Target, methylated-DNA--protein-cysteine methyltransferase from Bacillota: MYYDEVDSPLGTITLIGDQTNLFSLFYGTFIENQMDVINWCQKHGLPTDMTQSSNHFTSAIHQLDEYFQGKRQTFSISYQLFGTTFQKKVWHALIKNVPFGDIWSYKDLAEQVGSPKAVRAIGGAMNKNPISIIVPCHRVIGTSGKLVGYGSGVDKKQYLLQLEKGKS

Starting binder, a nanobody (VHH): EVQVVESGGGLVQPGGSLRLSCAASGFTLGGYNYSMGWYRQAPGNQHERVAIILGLGVEYYPDSVKGRFTISRDNAKNTGYLQMNSLKSEDTAVYYCAAAPVYPDGEDYWGQGTQVTVSS

Computed backbone of the complex, before any changes:
Amino acid sequence: MYYDEVDSPLGTITLIGDQTNLFSLFYGTFIENQMDVINWCQKHGLPTDMTQSSNHFTSAIHQLDEYFQGKRQTFSISYQLFGTTFQKKVWHALIKNVPFGDIWSYKDLAEQVGSPKAVRAIGGAMNKNPISIIVPCHRVIGTSGKLVGYGSGVDKKQYLLQLEKGKS
Amino acid sequence: EVQVVESGGGLVQPGGSLRLSCAASGFTLGGYNYSMGWYRQAPGNQHERVAIILGLGVEYYPDSVKGRFTISRDNAKNTGYLQMNSLKSEDTAVYYCAAAPVYPDGEDYWGQGTQVTVSS
């Protein structure tokens, strides 16, 4: 397993993956999150030994830099999602249906995944998003505009939404 | 006490314009801590969001009103607005203002609504 860190306007971002695929993207350093990363890898049957390597993340880091500069709206990064069948359905629906510069409500997302009464379960899936930014959980808001449900904090959600509308 | 109060509704002909106001008290509407939105409900329909301005000032509109409706804030008056142009009969509804804290530990505040009727 490989990891690397990249600086961003939202602080350090850590990338986790193998030789081919990105598995996780989260805010904070590897050291700050090391135990959580090990536990997450064990849960999903992944190796837990980590080697720092920028070579495995060159394209992803470049695309993230372009995104934070406002020059990129879509990602072409090879990734693999680990989670329950329901969680992956939610994450794929976001990637497919909520493009750069748009927002959905939790209700819109619940209707898309065929479970209109599952708003609470969707909140759980949003908190478990393994690949921040690329899986665009920051684009989902409460019915009244409340910015709850982003596992990395409301300030980061506001920043990303502002960036995507050209106001960063 | 935190509240929002709508005004500016009324009867207007198709193609006309109205400006709705949302007067806030008990909090600063134009600060980073609150989002403000306009919603409408016609009889027999669900609430539809027609405009929202988030705490840092980004705006979103559904396709049904995009290009016709504009949300804004006046920080000096602690008041939000919905400018509605090129009104259609389909825009007839009760319009609600809502303010929501950006952070999870506050309550949403909804106004009582103001009637907009678009009719010849």

The site comprised two target loops, G101 to S105 and I141 to G149, along with helical residue K107, a helix face from V154 to K165, and nearby K167. The binder's CDR2 lay against the end of that helix and the first loop, while CDR3 and several framework residues met the second loop. Numbering is sequential along each chain and follows no antibody scheme. All structures and binding effects described here were computed, not measured.

## Candidate 1

The starting sequence served as the first working design and received V58->W + Y60->I + V102->F. In CDR2, V58 had rested against target Q162, K165 and K167, and Y60 against target D102, I103 and K165. In CDR3, V102 had paired backbone to backbone with target L147. The modelled interface deteriorated sharply. No reliable binding arrangement emerged, so the damage could not be traced to a particular contact.

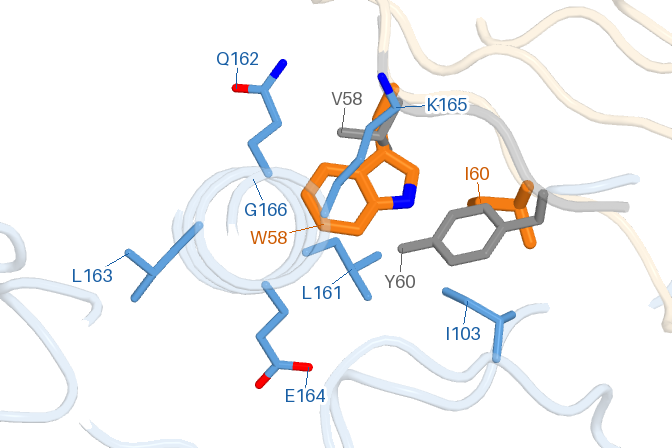
V58->W + Y60->I near target I103, Q162 and K165, with old side chains gray, new ones orange and target residues blue. Only one of the repeated predictions is pictured each time, with dashes for its possible hydrogen bonds; the discussion ignores those that don't recur across predictions.

## Candidate 2

V58->Q + V102->L + Y103->V changed the same two valines and a CDR3 tyrosine that had touched target V154 and hydrogen-bonded to target D155. The modelled interface deteriorated, and the binder's placement became uncertain. Valine cannot supply a side-chain hydrogen bond, though that was only one possible cost.

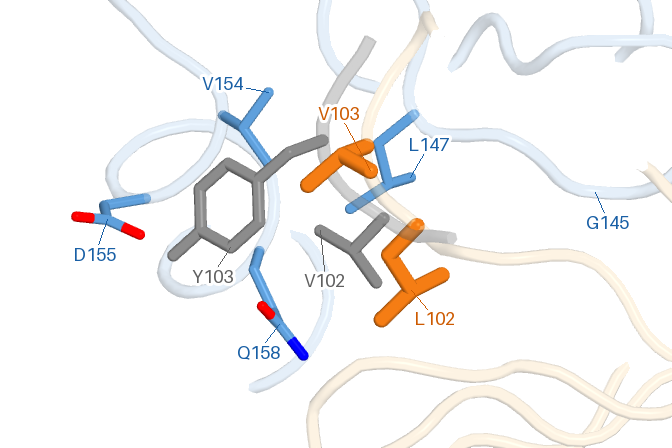
V102->L + Y103->V near target L147, V154 and D155.

## Candidate 3

In Y32->R + S35->D + Y60->S, two CDR1 substitutions accompanied removal of the ring beside target I103 and K165. Y32 had grazed target Q158, and S35 had sat against target G145. A large deterioration of the modelled interface followed, with no dependable pose. Serine probably covered too little of the tyrosine's patch, but the new charges may also have contributed.

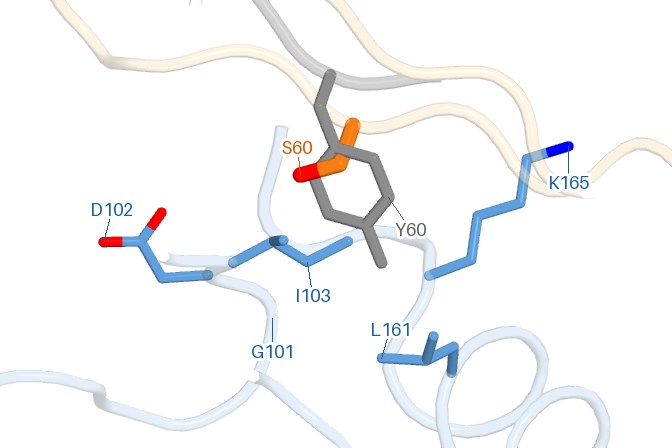
Y60->S near target D102, I103 and K165.

## Candidate 4

L54->V + G57->E altered CDR2, where L54 had lightly touched target G145 and L161 and the G57 backbone had hydrogen-bonded to target K167. The modelled interface deteriorated, leaving no trustworthy contacts to inspect. Glycine allows backbone shapes that glutamate disfavors, so loop strain was one possibility.

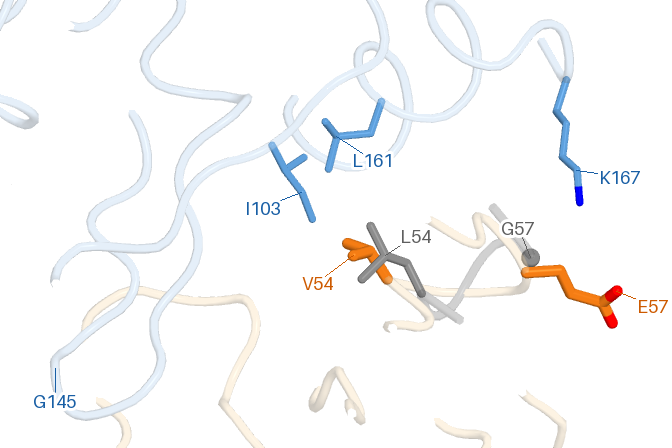
L54->V + G57->E near target G145, L161 and K167.

## Candidate 5

V58->T + V102->Y put hydroxyl-bearing side chains where valines had met target Q162 and L147, respectively. The pair made the modelled interface deteriorate, and the binder could not be placed with confidence. Threonine's polarity or tyrosine's bulk could have been responsible.

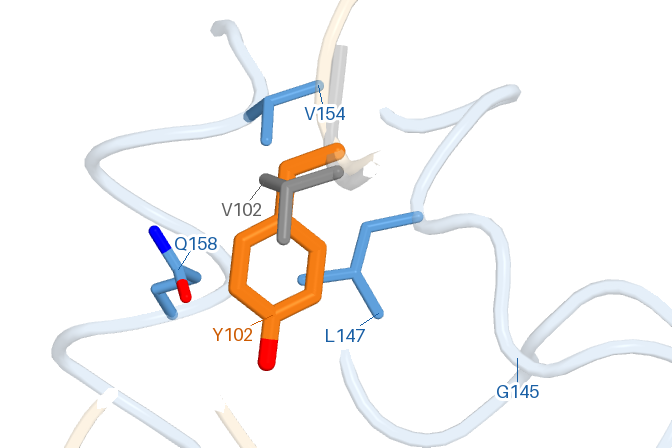
V102->Y overlaid on the working design's pose, near target L147, V154 and Q158.

## Candidate 6

Next came I52->Y + V58->A + D108->E. I52 in CDR2 had only skimmed target I103, I141, S144 and G145, while V58 had leaned on the helix end. D108 in CDR3 had formed a hydrogen bond with target S144 and a salt bridge with target K146. The modelled interface improved, and this became the working design.

Y52 packed against target I103, I141 and G145 and hydrogen-bonded to the G145 backbone. A58 gained a backbone hydrogen bond to target Q162, while E108 kept the bond to target S144 but lost the salt bridge. Elsewhere, binder Y32 gained hydrogen bonds to target Q158, binder L56 lost contact with that residue, and binder G57 lost its bond to target K167. Tyrosine plausibly filled spare room while alanine let CDR2 approach the helix, but no substitution was tested alone.

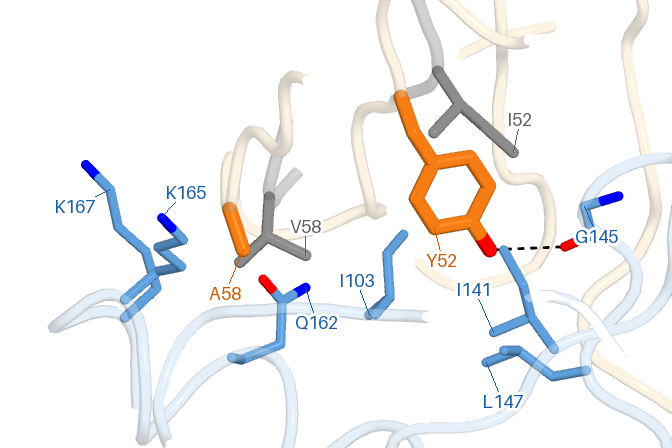
I52->Y + V58->A near target I103, I141, G145 and Q162.

## Candidate 7

L54->F enlarged a CDR2 leucine that now nestled against target L161 and Q162. With this single substitution, the modelled interface deteriorated severely. No credible pose remained, suggesting that the space beside the helix could not accommodate a rigid ring.

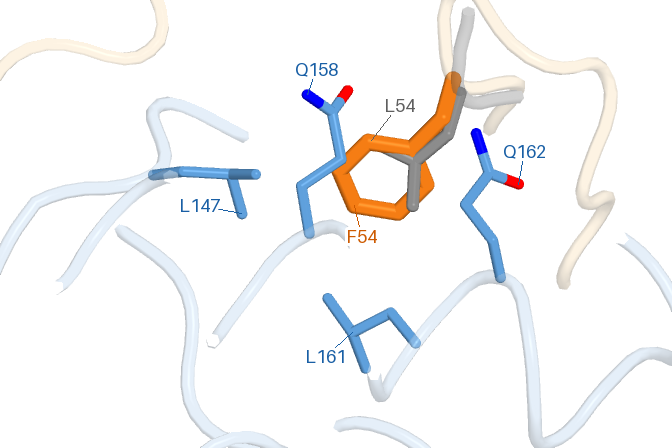
L54->F overlaid on the working design's pose, near target L147, L161 and Q162.

## Candidate 8

Y32->A + L56->V trimmed two helix-facing side chains. Y32 had packed against and hydrogen-bonded to target Q158, and L56 had contacted target Q162. The modelled interface deteriorated. A32 kept only the backbone hydrogen bond, and although V56 still reached target Q162, binder A58 lost its bond to that residue. Thinner contact along the helix was a likely cause.

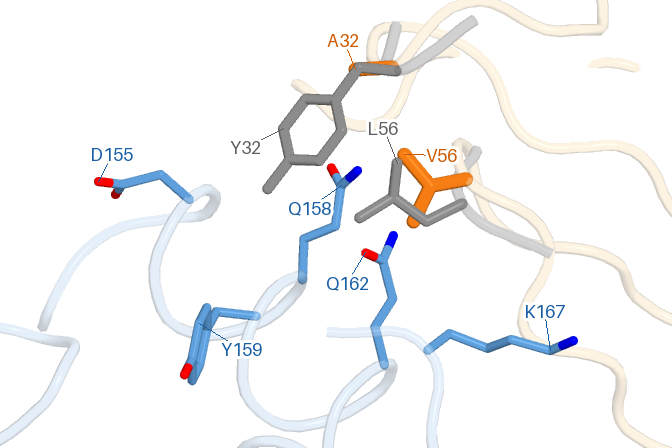
Y32->A + L56->V near target Q158 and Q162.

## Candidate 9

Y60->H replaced a residue that spanned target G101, D102, I103, L161 and K165 and hydrogen-bonded to the L161 backbone. The modelled interface deteriorated steeply, with no convincing placement of the binder. Histidine is also aromatic, but it is shorter and more polar, and probably could not bridge loop and helix as tyrosine had.

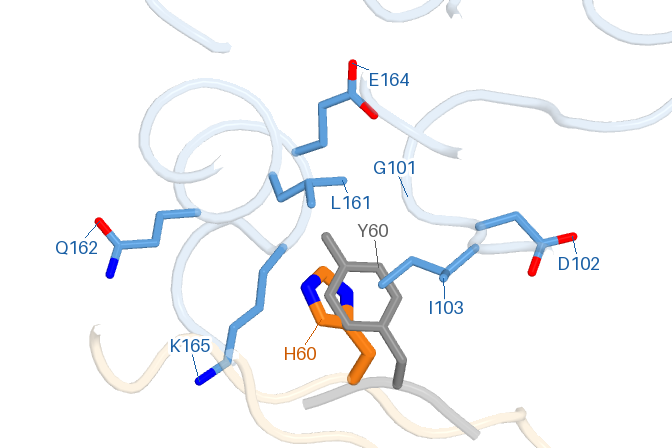
Y60->H near target D102, I103, L161 and K165.

## Candidate 10

E59->W + V102->H + E108->N reached across CDR2 and CDR3. E59 had brushed target K165, V102 had lain against target L147 and Q158, and E108 had hydrogen-bonded to target S144. Deterioration of the modelled interface was severe, and the pose was unresolved. A polar histidine may have suited target L147 poorly, though the other substitutions could not be ruled out.

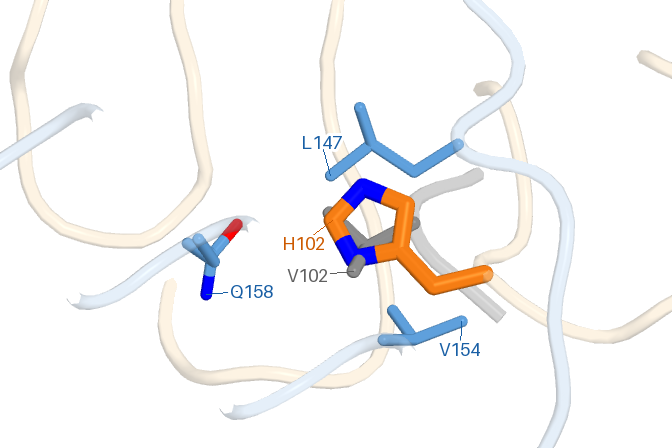
V102->H near target L147, V154 and Q158.

## Candidate 11

Y32->E + Y52->I + P101->S included a return to the original isoleucine. Y32 had bonded to target Q158, Y52 had covered target I103, I141 and G145, and P101 in CDR3 had pressed on target K146. The modelled interface held about steady, and the working design was kept.

All three new residues made only glancing contacts. Hydrogen bonds to the target backbone shifted: binder S35 switched from target G145 to S144, binder R49 gained one to target T143, and binder Y39 lost one to target S144. This rearrangement may have offset the losses, and Y52 was evidently dispensable in this combination.

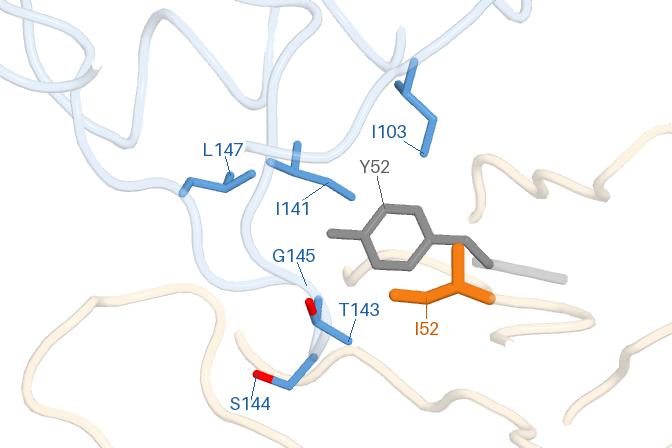
Y52->I near target I103, I141 and G145.

## Candidate 12

L56->T + A58->Q + Y60->T changed two CDR2 residues that had contacted target Q162, plus the tyrosine between target loop and helix. The modelled interface deteriorated greatly and gave no reliable geometry. Loss of the ring was a plausible cause, perhaps compounded by crowding at position 58.

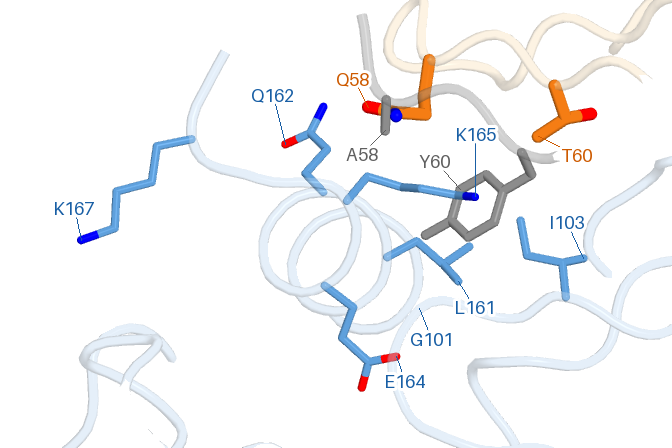
A58->Q + Y60->T near target I103, L161, Q162 and K165.

## Candidate 13

Before Y52->H + G57->A + D105->L, Y52 had sat against target I103, I141 and G145, and G57 had grazed target Q162 and K167. D105 in CDR3 had no consistent target partner. The modelled interface deteriorated heavily, leaving the pose in doubt. Since Y52 had been replaceable in candidate 11, histidine's polarity or altered loop shapes seemed likelier causes than simply losing tyrosine.

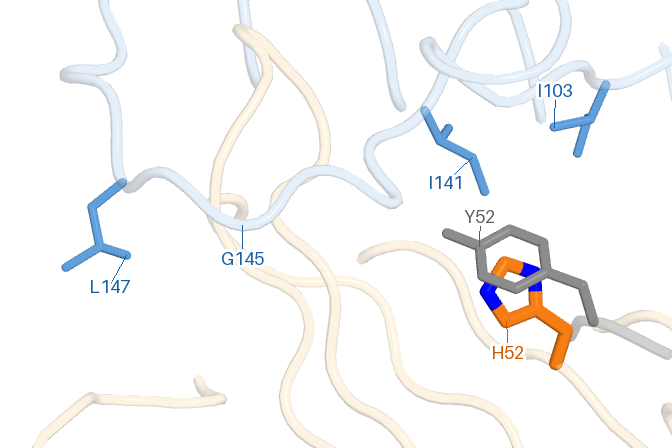
Y52->H near target I103, I141, G145 and L147.

## Candidate 14

Y52->L + Y60->D + D105->Q exchanged both tyrosines touching target I103, along with the aspartate that lacked a steady contact. The result was a sharp deterioration of the modelled interface, without a dependable pose. Aspartate at position 60 would give up ring packing and might also repel target D102.

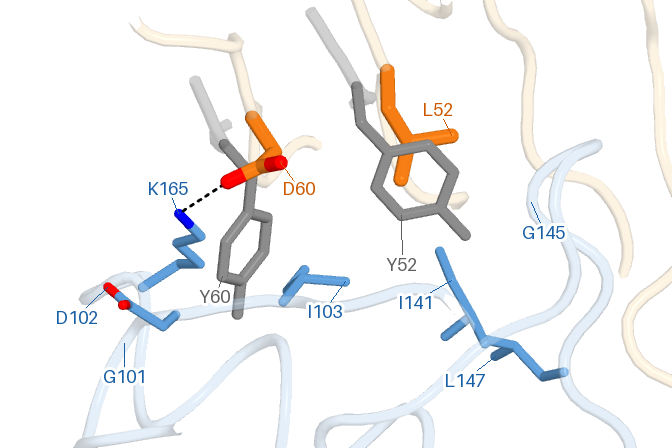
Y52->L + Y60->D near target D102, I103, I141 and K165.

## Candidate 15

Y103->K replaced a CDR3 tyrosine that by now only brushed target K146 and V154. The modelled interface improved, and the substitution joined the working design. K103 touched the same two residues just as lightly, so the contacts did not explain the gain.

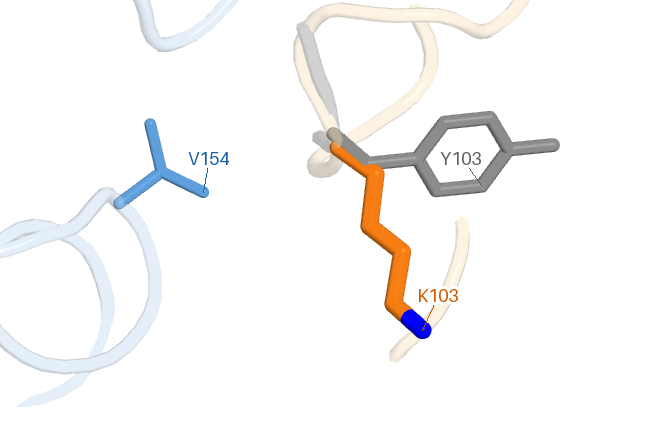
Y103->K beside target V154.

## Candidate 16

In Y32->E + P104->E, the outgoing tyrosine had rested on target Q158. The CDR3 proline had contacted target V154 and made a backbone hydrogen bond to target K146. Together the substitutions improved the modelled interface, and both were carried forward.

E104 preserved the proline's contacts, added packing against target V148 and hydrogen-bonded to the backbone of target G149. E32 scarcely reached target Q158, while binder framework K66 gained a salt bridge to target D102. Carboxylates are good partners for exposed backbone NH groups, which made E104 a plausible contributor, although its effect was not isolated.

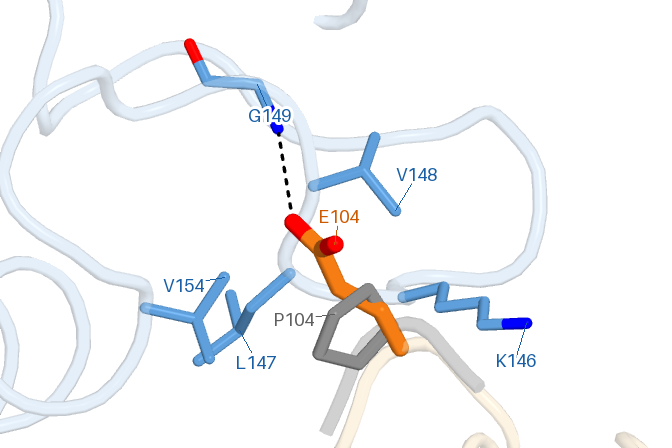
P104->E near target K146, V148, G149 and V154.

## Candidate 17

A58->L enlarged the alanine that had fitted against target Q162 and K165, its backbone bonded to Q162. The modelled interface deteriorated drastically. L58 additionally reached target L161 but lost the hydrogen bond. Binder L54 shifted from target L161 and Q162 to L147, and binder Y60 lost target G101. The extra bulk probably disturbed CDR2's seating on the helix, and a new salt bridge from binder R49 to target D108 did not compensate.

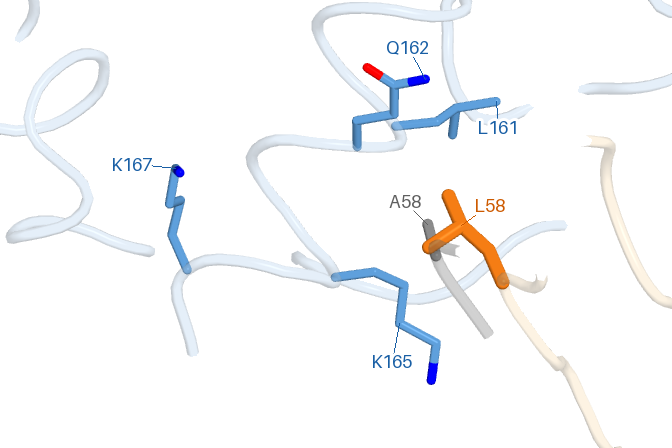
A58->L near target L161, Q162, K165 and K167.

## Candidate 18

E32->V + Y60->S altered a marginal contact with target Q158 and the tyrosine linking the target's first loop to its helix. The modelled interface deteriorated badly, and no pose could be trusted. Given candidate 9, removing the tyrosine was the likelier cause.

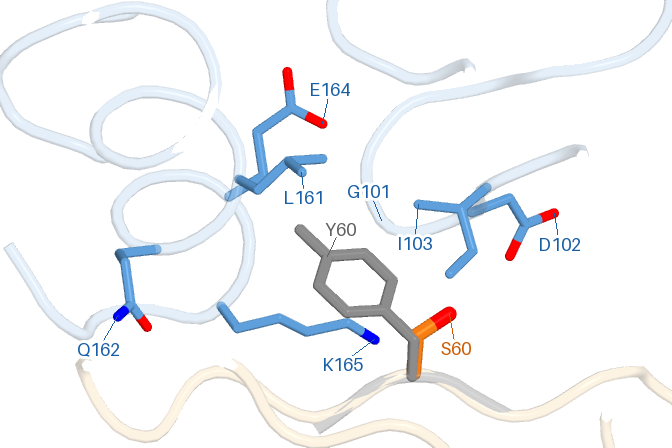
Y60->S overlaid on the working design's pose, near target D102, I103, L161 and K165.

## What the predictions favor

The best design was candidate 16, carrying Y32->E + I52->Y + V58->A + Y103->K + P104->E + D108->E. Its modelled interface had improved greatly over the start, although confidence in the predicted geometry was moderate.

Final sequence: EVQVVESGGGLVQPGGSLRLSCAASGFTLGGENYSMGWYRQAPGNQHERVAYILGLGAEYYPDSVKGRFTISRDNAKNTGYLQMNSLKSEDTAVYYCAAAPVKEDGEEYWGQGTQVTVSS

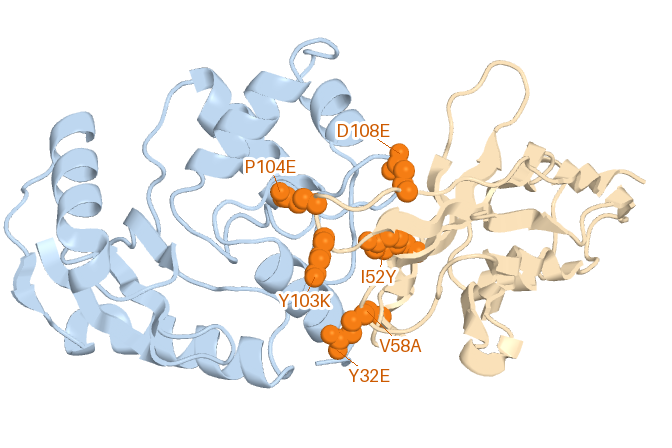
The final complex, with the target pale blue, the binder pale orange and side chains that differ from the start as orange spheres.

The predictions favor a closely fitted CDR2. The clearest preference is tyrosine at binder position 60, bridging target I103 and the helix around L161 and K165. Every candidate that replaced it deteriorated sharply. Beside the helix, alanine is preferred to leucine at position 58, and leucine to phenylalanine at 54. Tyrosine at 52 fits against target I103 and I141 but does not appear essential.

Along the target's second loop, the favored design uses polar side chains for hydrogen bonds: binder S35, Y39 and E108 around target S144 and G145, and binder E104 at target G149. It keeps a compact valine at position 102 against target L147, and lysine at 103 is preferred to tyrosine for reasons that remain unclear. The main things to avoid are losing binder Y60 and adding bulk at 54 or 58. Replacing binder G57 or V102 also looks unfavorable, though those substitutions were only tried in combinations.